An aspartate on one of the target's helices anchors this site, with the backbone of the antibody's first and second heavy-chain loops gathered around it. The target is a MarR family transcriptional regulator from Bacillus, possibly a single domain of it, and the binder is an antibody Fv.

Target sequence: MENKKSIEFLSDYSWKGKDREQIIQEMELEDYEQKYLDQAMQELVAEGKYTGYHLDRRILLLIDMHEDEDDFDEDDVVYIR

Starting design: VH: QVQLQESGPGLVKPSETLSLTCTVSGFSMKGAFWHWVRQAPGKGLEWLGVILAGGHKFYNTPFTSRLTISVDTSKNQFSLKLSSVTAADTAVYYCAREASDTIDHWGQGTLVTVSS VL: EIVLTQSPDFQSVTPKEKVTITCRASQSVDDSLHWYQQKPDQSPKLLIKHASQSVSGIPSRFSGSGSGTDFTLTINSLEAEDAATYYCQQDGSLPLTFGQGTKLEIK

The predicted pose of the binder on its target:
């Protein structure tokens, strides 16, 4: 049992119709991920994408776009999955 | 125009490290996924891994012990190192950009031959 | 790992004819499937994204359909320059995977 956000879980998970707090709990999102959750959800709804995989990737993309503005602890950053 | 260009040695000895660099022009590296994909002669495409400008990375499982992908945003480059190579690692290596959830730009590819 | 199986592996076709290439995924990828064209000694070129969405600069004779596990690339009126190998690719899950390829030749 290695990663709570395994690819299998993320691919099978659907957040369609779920609110922010349910998604945070079920995907076990960390604080640095939660910062971008609302924007990620808004963009993905417009694209019709509701898997945990798409959400996780969109959050990483948003973190990457704004990393110089965010003072992340390196322990909170996922380098390899 | 947008260009991705692979560079590095085309011949690598068995057990040594394959090292390639992709130089990106026409795009900021932020906000995109930067991929390495290879194609053995006469074979299909094989995904190796991906990196974001901030250093987040994912490797294909068979390569996790041998593969290192890195990025240098000041040079607009990202790199591949594959250690302990064998003849099975002979392939054309492509770098590629993913934007809007699709890989939409590919480098020309560079052939790397692993031979004694 | 999601395996993509293309059919056929090879097809020899006459210009102006309609060509259909299929891709079957071992598990659902929803619409996260893309099609690429690769000519000899060239890099892949994106043709269709997200199962059925057009790509700027790609001739309208190329179209895609499907969702879930069964996908189709269609070339409505084959041109001589369409001789190439075609790959489907999924990004619904990691690792990213490609089909084995379909080679089209002109009769």
């Amino acid at each position: 049992m290695e990663n709570k956000k395994s690819i299998e879980f993320l691919s099978d998970y659907s957040w369609k119709g779920k609110d922010r707090e349910q998604i945070i709990q079920e995907m076990e999102l960390e604080d640095y991920e939660q910062k971008y959750l609302d924007q990620a959800m808004q963009e993905l709804v417009a694209e019709g994408k509701y898997t945990g995989y798409h959400l996780d990737r969109r959050i990483l993309l948003l973190i990457d776009m704004h990393e110089d503005e965010d003072d992340f602890d390196e322990d909170d950053v996922v380098y390899i999955r | 125009q947008v260009q991705l260009q692979e560079s590095g040695p085309g011949l690598v000895k068995p057990s040594e490290t394959l090292s390639l660099t992709c130089t990106v022009s026409g795009f900021s590296m932020k906000g995109a996924f930067w991929h390495w994909v290879r194609q053995a002669p006469g074979k299909g495409l094989e995904w190796l891994g991906v990196i974001l400008a901030g250093g987040h990375k994912f490797y294909n499982t068979p390569f996790t012990s041998r593969l290192t992908i890195s990025v240098d945003t000041s040079k607009n480059q990202f790199s591949l190192k594959l250690s302990s190579v064998t003849a099975a690692d002979t392939a054309v290596y492509y770098c590629a950009r993913e934007a809007s959830d699709t890989i939409d730009h590919w480098g020309q590819g560079t052939l790397v031959t692993v031979s004694s | 790992e999601i395996v993509l199986t293309q059919s056929p592996d090879f097809q020899s076709v006459t210009p102006k004819e309609k060509v259909t290439i299929t891709c079957r995924a071992s598990q659902s990828v929803d619409d996260s499937l893309h099609w690429y064209q690769q000519k000899p000694d060239q890099s892949p070129k994106l043709l269709i994204k997200h199962a059925s969405q057009s790509v700027s600069g790609i001739p309208s004779r190329f179209s895609g359909s499907g969702s879930g596990t069964d996908f189709t690339l269609t070339i409505n009126s084959l041109e001589a320059e369409d001789a190439a190998t075609y790959y489907c690719q999924q990004d619904g899950s990691l690792p990213l995977t490609f089909g084995q390829g379909t080679k089209l030749e002109i009769k």

Every structure here, and the effect of every change, is inferred from computation rather than measured. Binder residues carry H: for the heavy chain or L: for the light chain, target residues have no prefix, and numbering is sequential along each chain. Each trial is compared with the parent sequence, the best design so far, which stays in place until a variant improves on it.

Weaker or stronger: the binder with H:F33D, in CDR-H1?

Result: Predicted to be far weaker. H:F33 lies against R57 and L61, and with aspartate there the complex cannot be modelled confidently. An acid might pair with R57, but it probably cannot replace the ring's broad nonpolar surface.

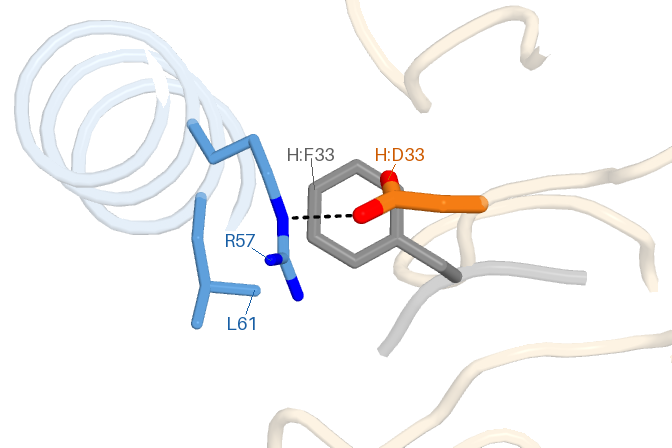
H:F33D beside R57 and L61, with the old side chain gray, the new one orange and target residues blue. Only one of the repeated predictions is pictured each time, with dashes for its possible hydrogen bonds; the discussion ignores those that don't recur across predictions.

If we swap in H:G31V, also in CDR-H1, does the binder hold onto the target any differently?

Result: Yes, it is predicted to lose hold. The backbone of H:G31 hydrogen-bonds to D64, the anchoring aspartate, whereas the variant has no reliable placement. The loop may need glycine's small size or flexibility.

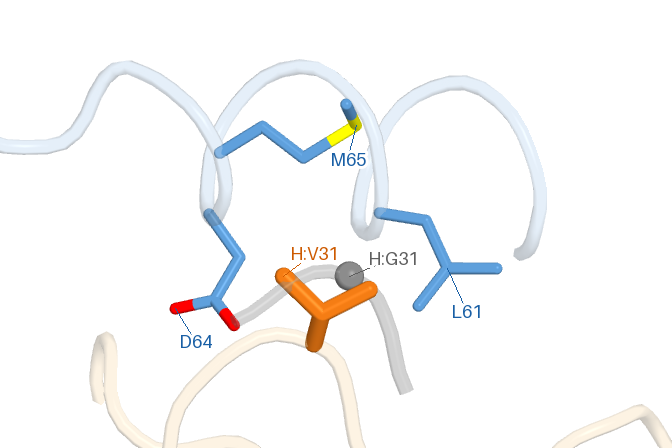
H:G31V with L61, D64 and M65.

If the binder carried H:G31N+H:A53K, would its binding get stronger?

Result: No, it is expected to weaken greatly. Both original residues bond to D64 through their backbones, H:A53 from CDR-H2. Larger side chains may disturb that arrangement, but the variant's structure is uncertain and neither change can be blamed alone.

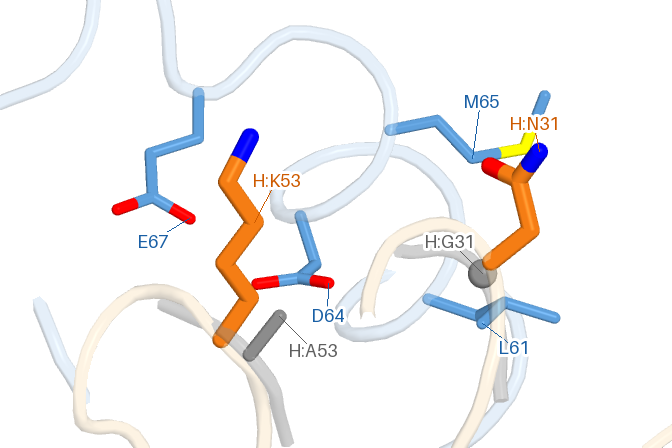
H:G31N+H:A53K near L61, D64, M65 and E67.

Say we put H:L52N into CDR-H2. Gain, loss, or no real change in binding?

Result: A predicted loss. H:L52 rests on L60, L61 and D64, and no dependable binding mode emerges with asparagine. A polar amide is probably a poor partner for the target's leucines.

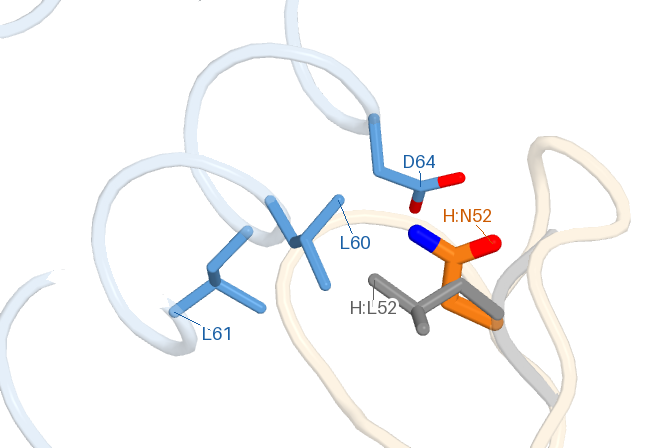
H:L52N laid onto the parent's pose, with L60, L61 and D64.

Is the effect of H:F33K on affinity enhancing, neutral, or detrimental?

Result: Strongly detrimental, as computed. The ring's contacts with R57 and L61 give way to an uncertain complex. Lysine could repel R57, but since aspartate also fares badly, losing the ring is the likelier common cause.

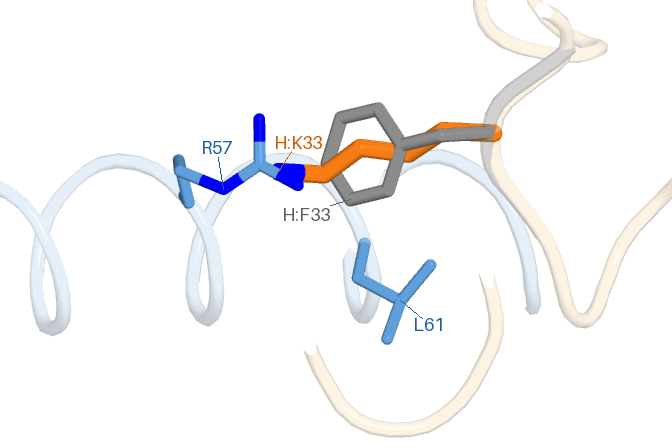
H:F33K overlaid on the parent's pose, beside R57 and L61.

Weaker or stronger: the binder with H:G54E, in CDR-H2?

Result: Weaker, by prediction. H:G54 also offers its backbone to D64. The variant cannot be placed with confidence, but glutamate plausibly brings both bulk and negative charge too near that aspartate.

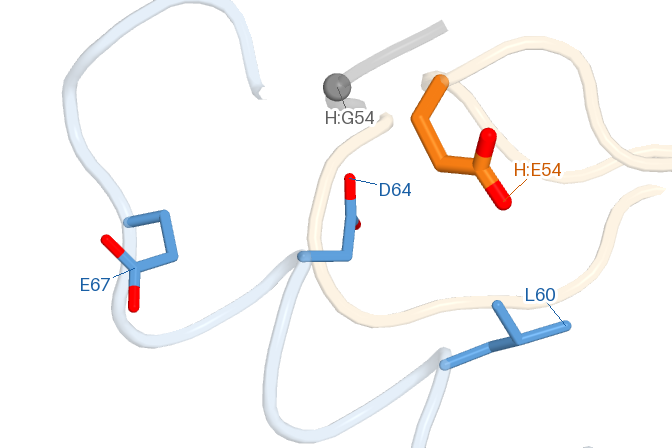
H:G54E with L60, D64 and E67.

With H:L52Y swapped in, does the binder hold on any differently?

Result: Yes, its modelled grip loosens. Leucine's fit against L60, L61 and D64 is replaced by no clear arrangement. Tyrosine offers ample nonpolar surface, so size and shape seem to matter too.

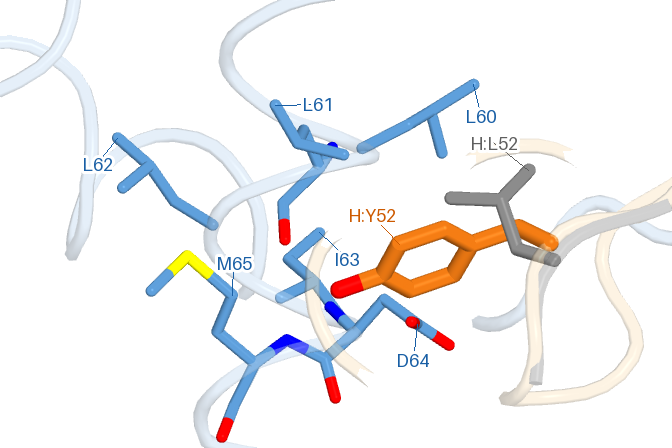
H:L52Y superimposed on the parent's pose, alongside L60 through M65.

If the binder carried H:L52E, would it bind more strongly?

Result: No, predicted binding falls sharply. Again there is no trustworthy structure, but a charge would sit poorly against L60 and L61 and could repel D64. Amide, aromatic and acid all fall short of leucine here.

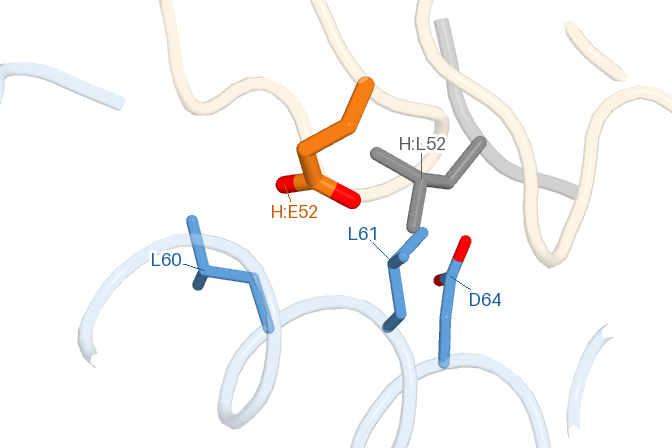
H:L52E against L60, L61 and D64.

Say we introduce H:G31I. Gain, loss, or no real change?

Result: A large computed loss. Where glycine bonds to D64, isoleucine leaves the docking unresolved. Together with valine, this suggests that the loop tolerates branched side chains poorly at this position.

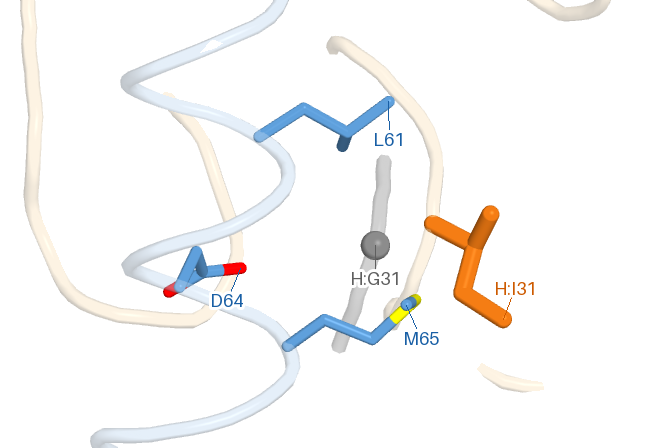
H:G31I near L61, D64 and M65.

How would you classify L:L94Q, in CDR-L3: enhancing, neutral, or detrimental?

Result: Strongly enhancing in the prediction, and L:L94Q joins the parent sequence. Glutamine lies against I7 and Y53 just as leucine does, while L:S32 loses its hydrogen bond to H54. A polar tip may suit this spot, but the contacts do not explain so large a gain.

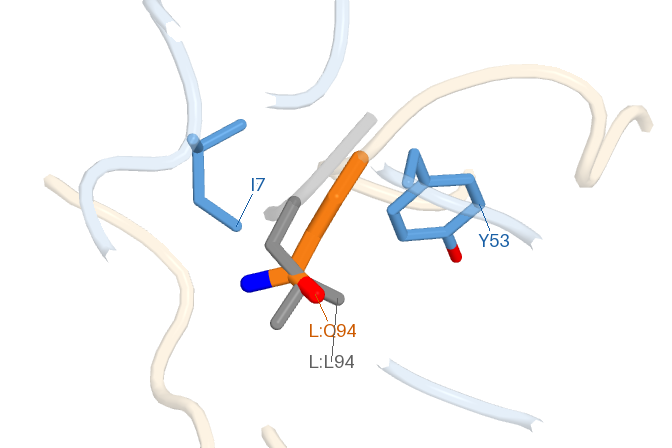
L:L94Q with I7 and Y53.

Weaker or stronger: the binder with H:K57E+L:G92S, in CDR-H2 and CDR-L3?

Result: Much weaker, as modelled. H:K57 has no consistent contact in the parent, and glutamate only grazes M1. L:G92 brushes Y53 and H54, and serine adds a faint touch on T51. The binder shifts on the target, but these slight contacts do not reveal which change is responsible.

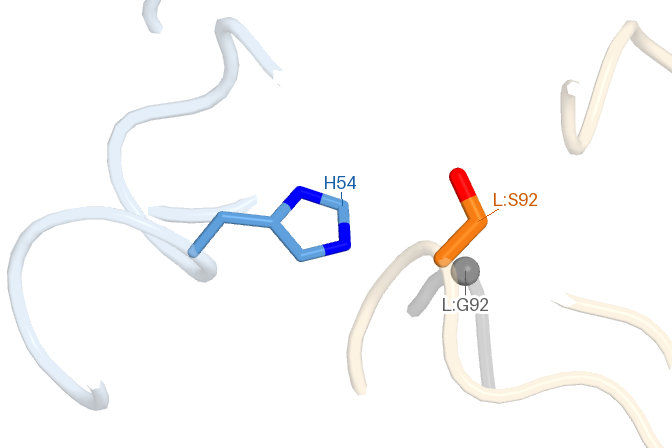
L:G92S beside H54.

If we swap in H:S100R, in CDR-H3, does the binder hold on any differently?

Result: Yes, it is predicted to hold on better, and the change is kept. Serine has no lasting contact, whereas arginine forms a salt bridge with E43 and lies along R58 and L61. Hydrogen bonds to H54 also appear, from L:S32 and the backbone of L:D91. These gains apparently outweigh the nearby positive charge of R58.

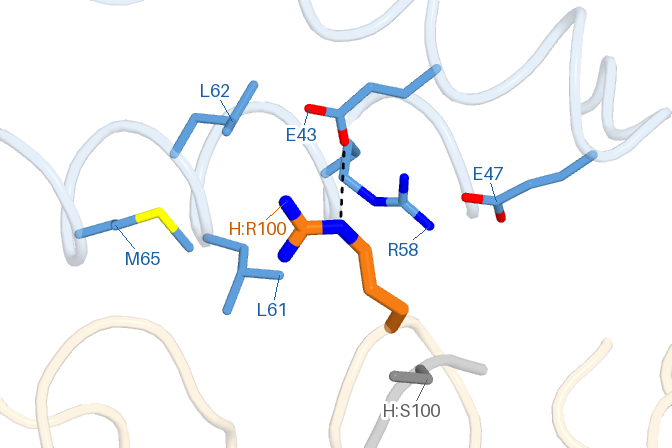
H:S100R among E43, E47, R58, L61, L62 and M65.

If the binder carried H:R100E, would its binding get stronger?

Result: No, it is expected to weaken instead. Glutamate gives up arginine's contacts with E43, R58 and L61 and finds no stable partner, perhaps because E43 repels it. Elsewhere, H:K30 loses M65, H:D101 its salt bridge to R57, and L:S32 its bond to H54.

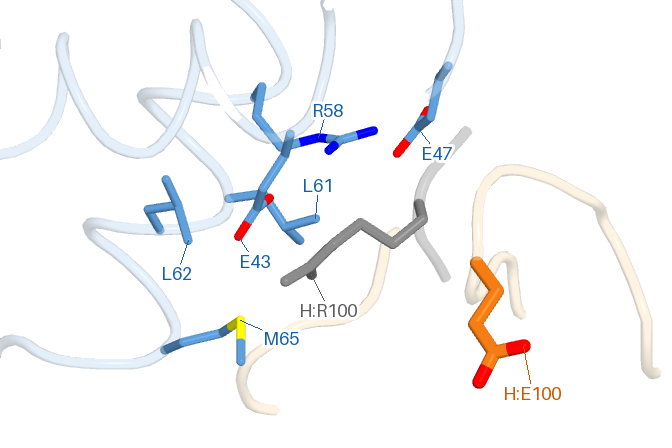
H:R100E among E43, E47, R58, L61, L62 and M65.

Say we build H:A32S into CDR-H1. Gain, loss, or no real change?

Result: No real change is predicted, so alanine stays. Either residue only skims L61 and D64, which may leave a hydroxyl little to do. H:L52 loses its contact with L61 at no evident cost.

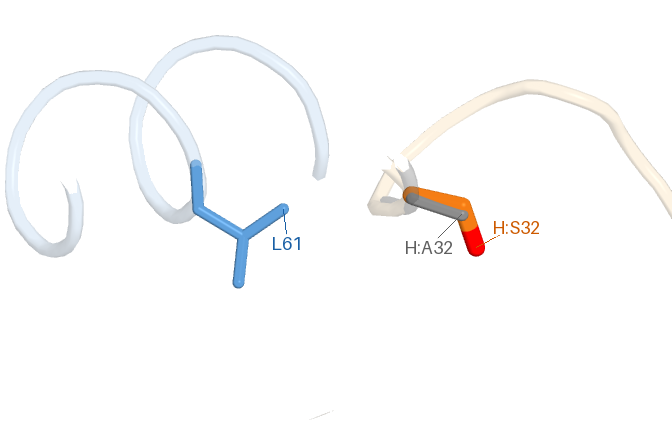
H:A32S next to L61.

Is H:K30R+H:D101W, in CDR-H1 and CDR-H3, enhancing, neutral, or detrimental?

Result: Detrimental to computed affinity. H:K30 rests on M65 and bonds to the backbone of E67; arginine bonds to the backbones of D64 and E67 and pairs with D68. H:D101, though close to the acidic E47, forms salt bridges with K49, R57 and R58; tryptophan instead hydrogen-bonds to E47 and leans on K49, H54 and R57.

Meanwhile H:H56 gains F72 and L:D31 pairs with K49, but H:L52 loses L61 and H:R100 comes away from R58 and L61. Removing the acid from a basic cluster is a plausible cost, although neither change is tested alone.

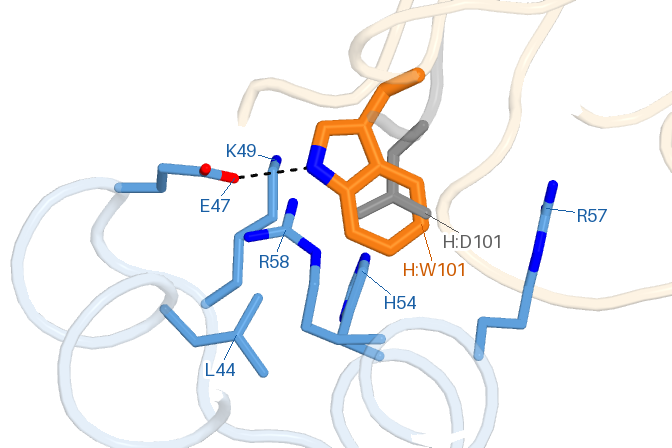
H:D101W with L44, E47, K49, H54, R57 and R58.

Weaker or stronger: the binder with L:H50D+L:D91I, in CDR-L2 and CDR-L3?

Result: Predicted to be stronger, and both changes enter the parent sequence. L:H50 hydrogen-bonds to K49, which aspartate hardly reaches. Isoleucine keeps the backbone bond from L:D91 to H54 and adds packing against R57, while H:H56 gains V77. The added nonpolar contact may help, but the credit belongs to the pair.

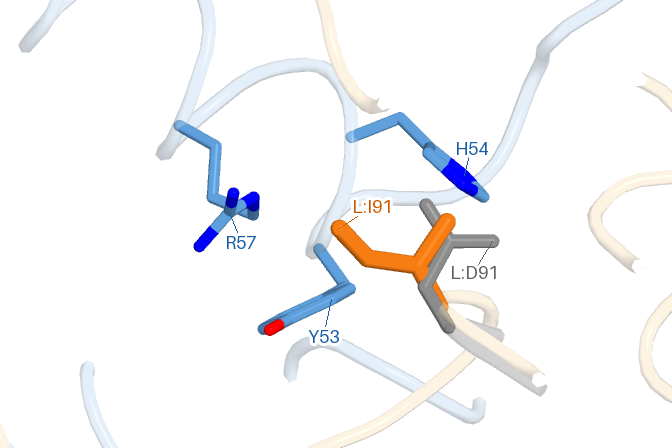
L:D91I beside Y53, H54 and R57.

If we swap in H:A53N, does the binder hold on any differently?

Result: Not really; modelled binding is about the same, and alanine remains. The bond to D64 survives, presumably because it comes from the backbone, although H:H56 slips off V77.

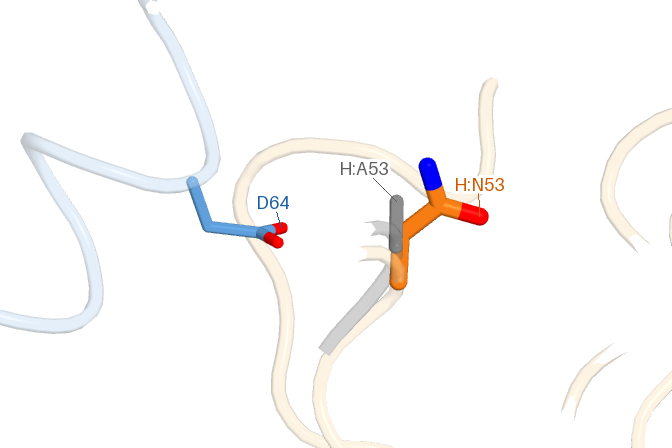
H:A53N next to D64.

If the binder carried H:G31N+L:Q94L, would its binding get stronger?

Result: No, it is predicted to weaken greatly. H:G31N trades the backbone bond to D64 for contact with M65, while L:Q94L keeps I7 and Y53. Backbone bonds appear from H:R100 to K49 and from L:G92 to S11, but H:H56 loses V77, H:R100 its packing on R58, and L:I91 its bond to H54. Either change could hurt, since one removes a glycine that seems sensitive and the other undoes an earlier large gain.

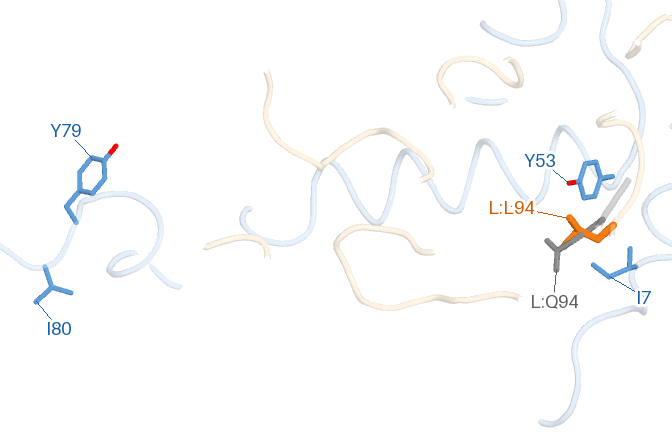
L:Q94L with I7, Y53, Y79 and I80.

The best design overall carries H:S100R+L:H50D+L:D91I+L:L94Q. It is predicted to bind far better than the starting design, and its interface is modelled with confidence.

Final design: VH: QVQLQESGPGLVKPSETLSLTCTVSGFSMKGAFWHWVRQAPGKGLEWLGVILAGGHKFYNTPFTSRLTISVDTSKNQFSLKLSSVTAADTAVYYCAREARDTIDHWGQGTLVTVSS VL: EIVLTQSPDFQSVTPKEKVTITCRASQSVDDSLHWYQQKPDQSPKLLIKDASQSVSGIPSRFSGSGSGTDFTLTINSLEAEDAATYYCQQIGSQPLTFGQGTKLEIK

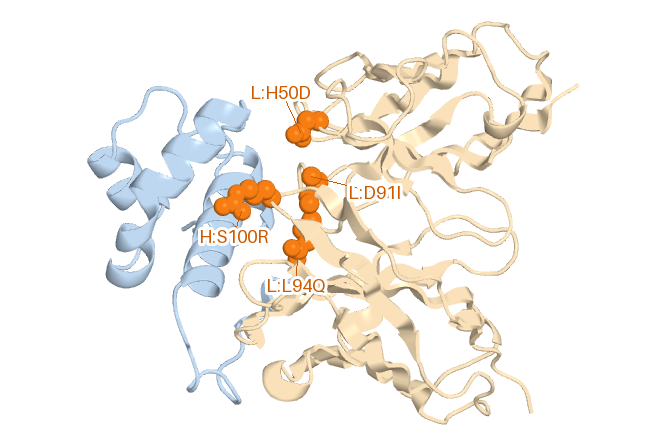
The whole final complex, with the target pale blue, the binder pale orange and side chains that differ from the start as orange spheres.

What, then, does this target want from a binder? Around D64, the predictions favor backbone hydrogen bonds from H:G31, H:A53 and H:G54, with both glycines retained; asparagine is tolerated in place of the alanine. On the neighboring surface of R57, L60 and L61, they favor the aromatic ring of H:F33 and the medium-sized aliphatic side chain of H:L52. H:H56 and H:F58 extend this packing, though no trial tests them.

In CDR-H3, the predictions favor charges matched to their partners: the long, basic H:R100 reaching E43, and the acidic H:D101 facing K49, R57 and R58, beside the untested salt bridge from H:E98 to R57. The case for H:D101 rests on its contacts and a paired change. In the light chain, they favor L:Q94 over leucine against I7 and Y53, and the nonpolar L:I91 by R57 in combination with L:D50.

They argue against a charge in place of H:F33, polar or bulky replacements for H:L52, branched side chains at H:G31, and glutamate at H:G54 or H:R100. New contacts alone do not ensure better predicted binding, especially when they come at the expense of the backbone bonds to D64 or the salt bridges to the target's basic cluster.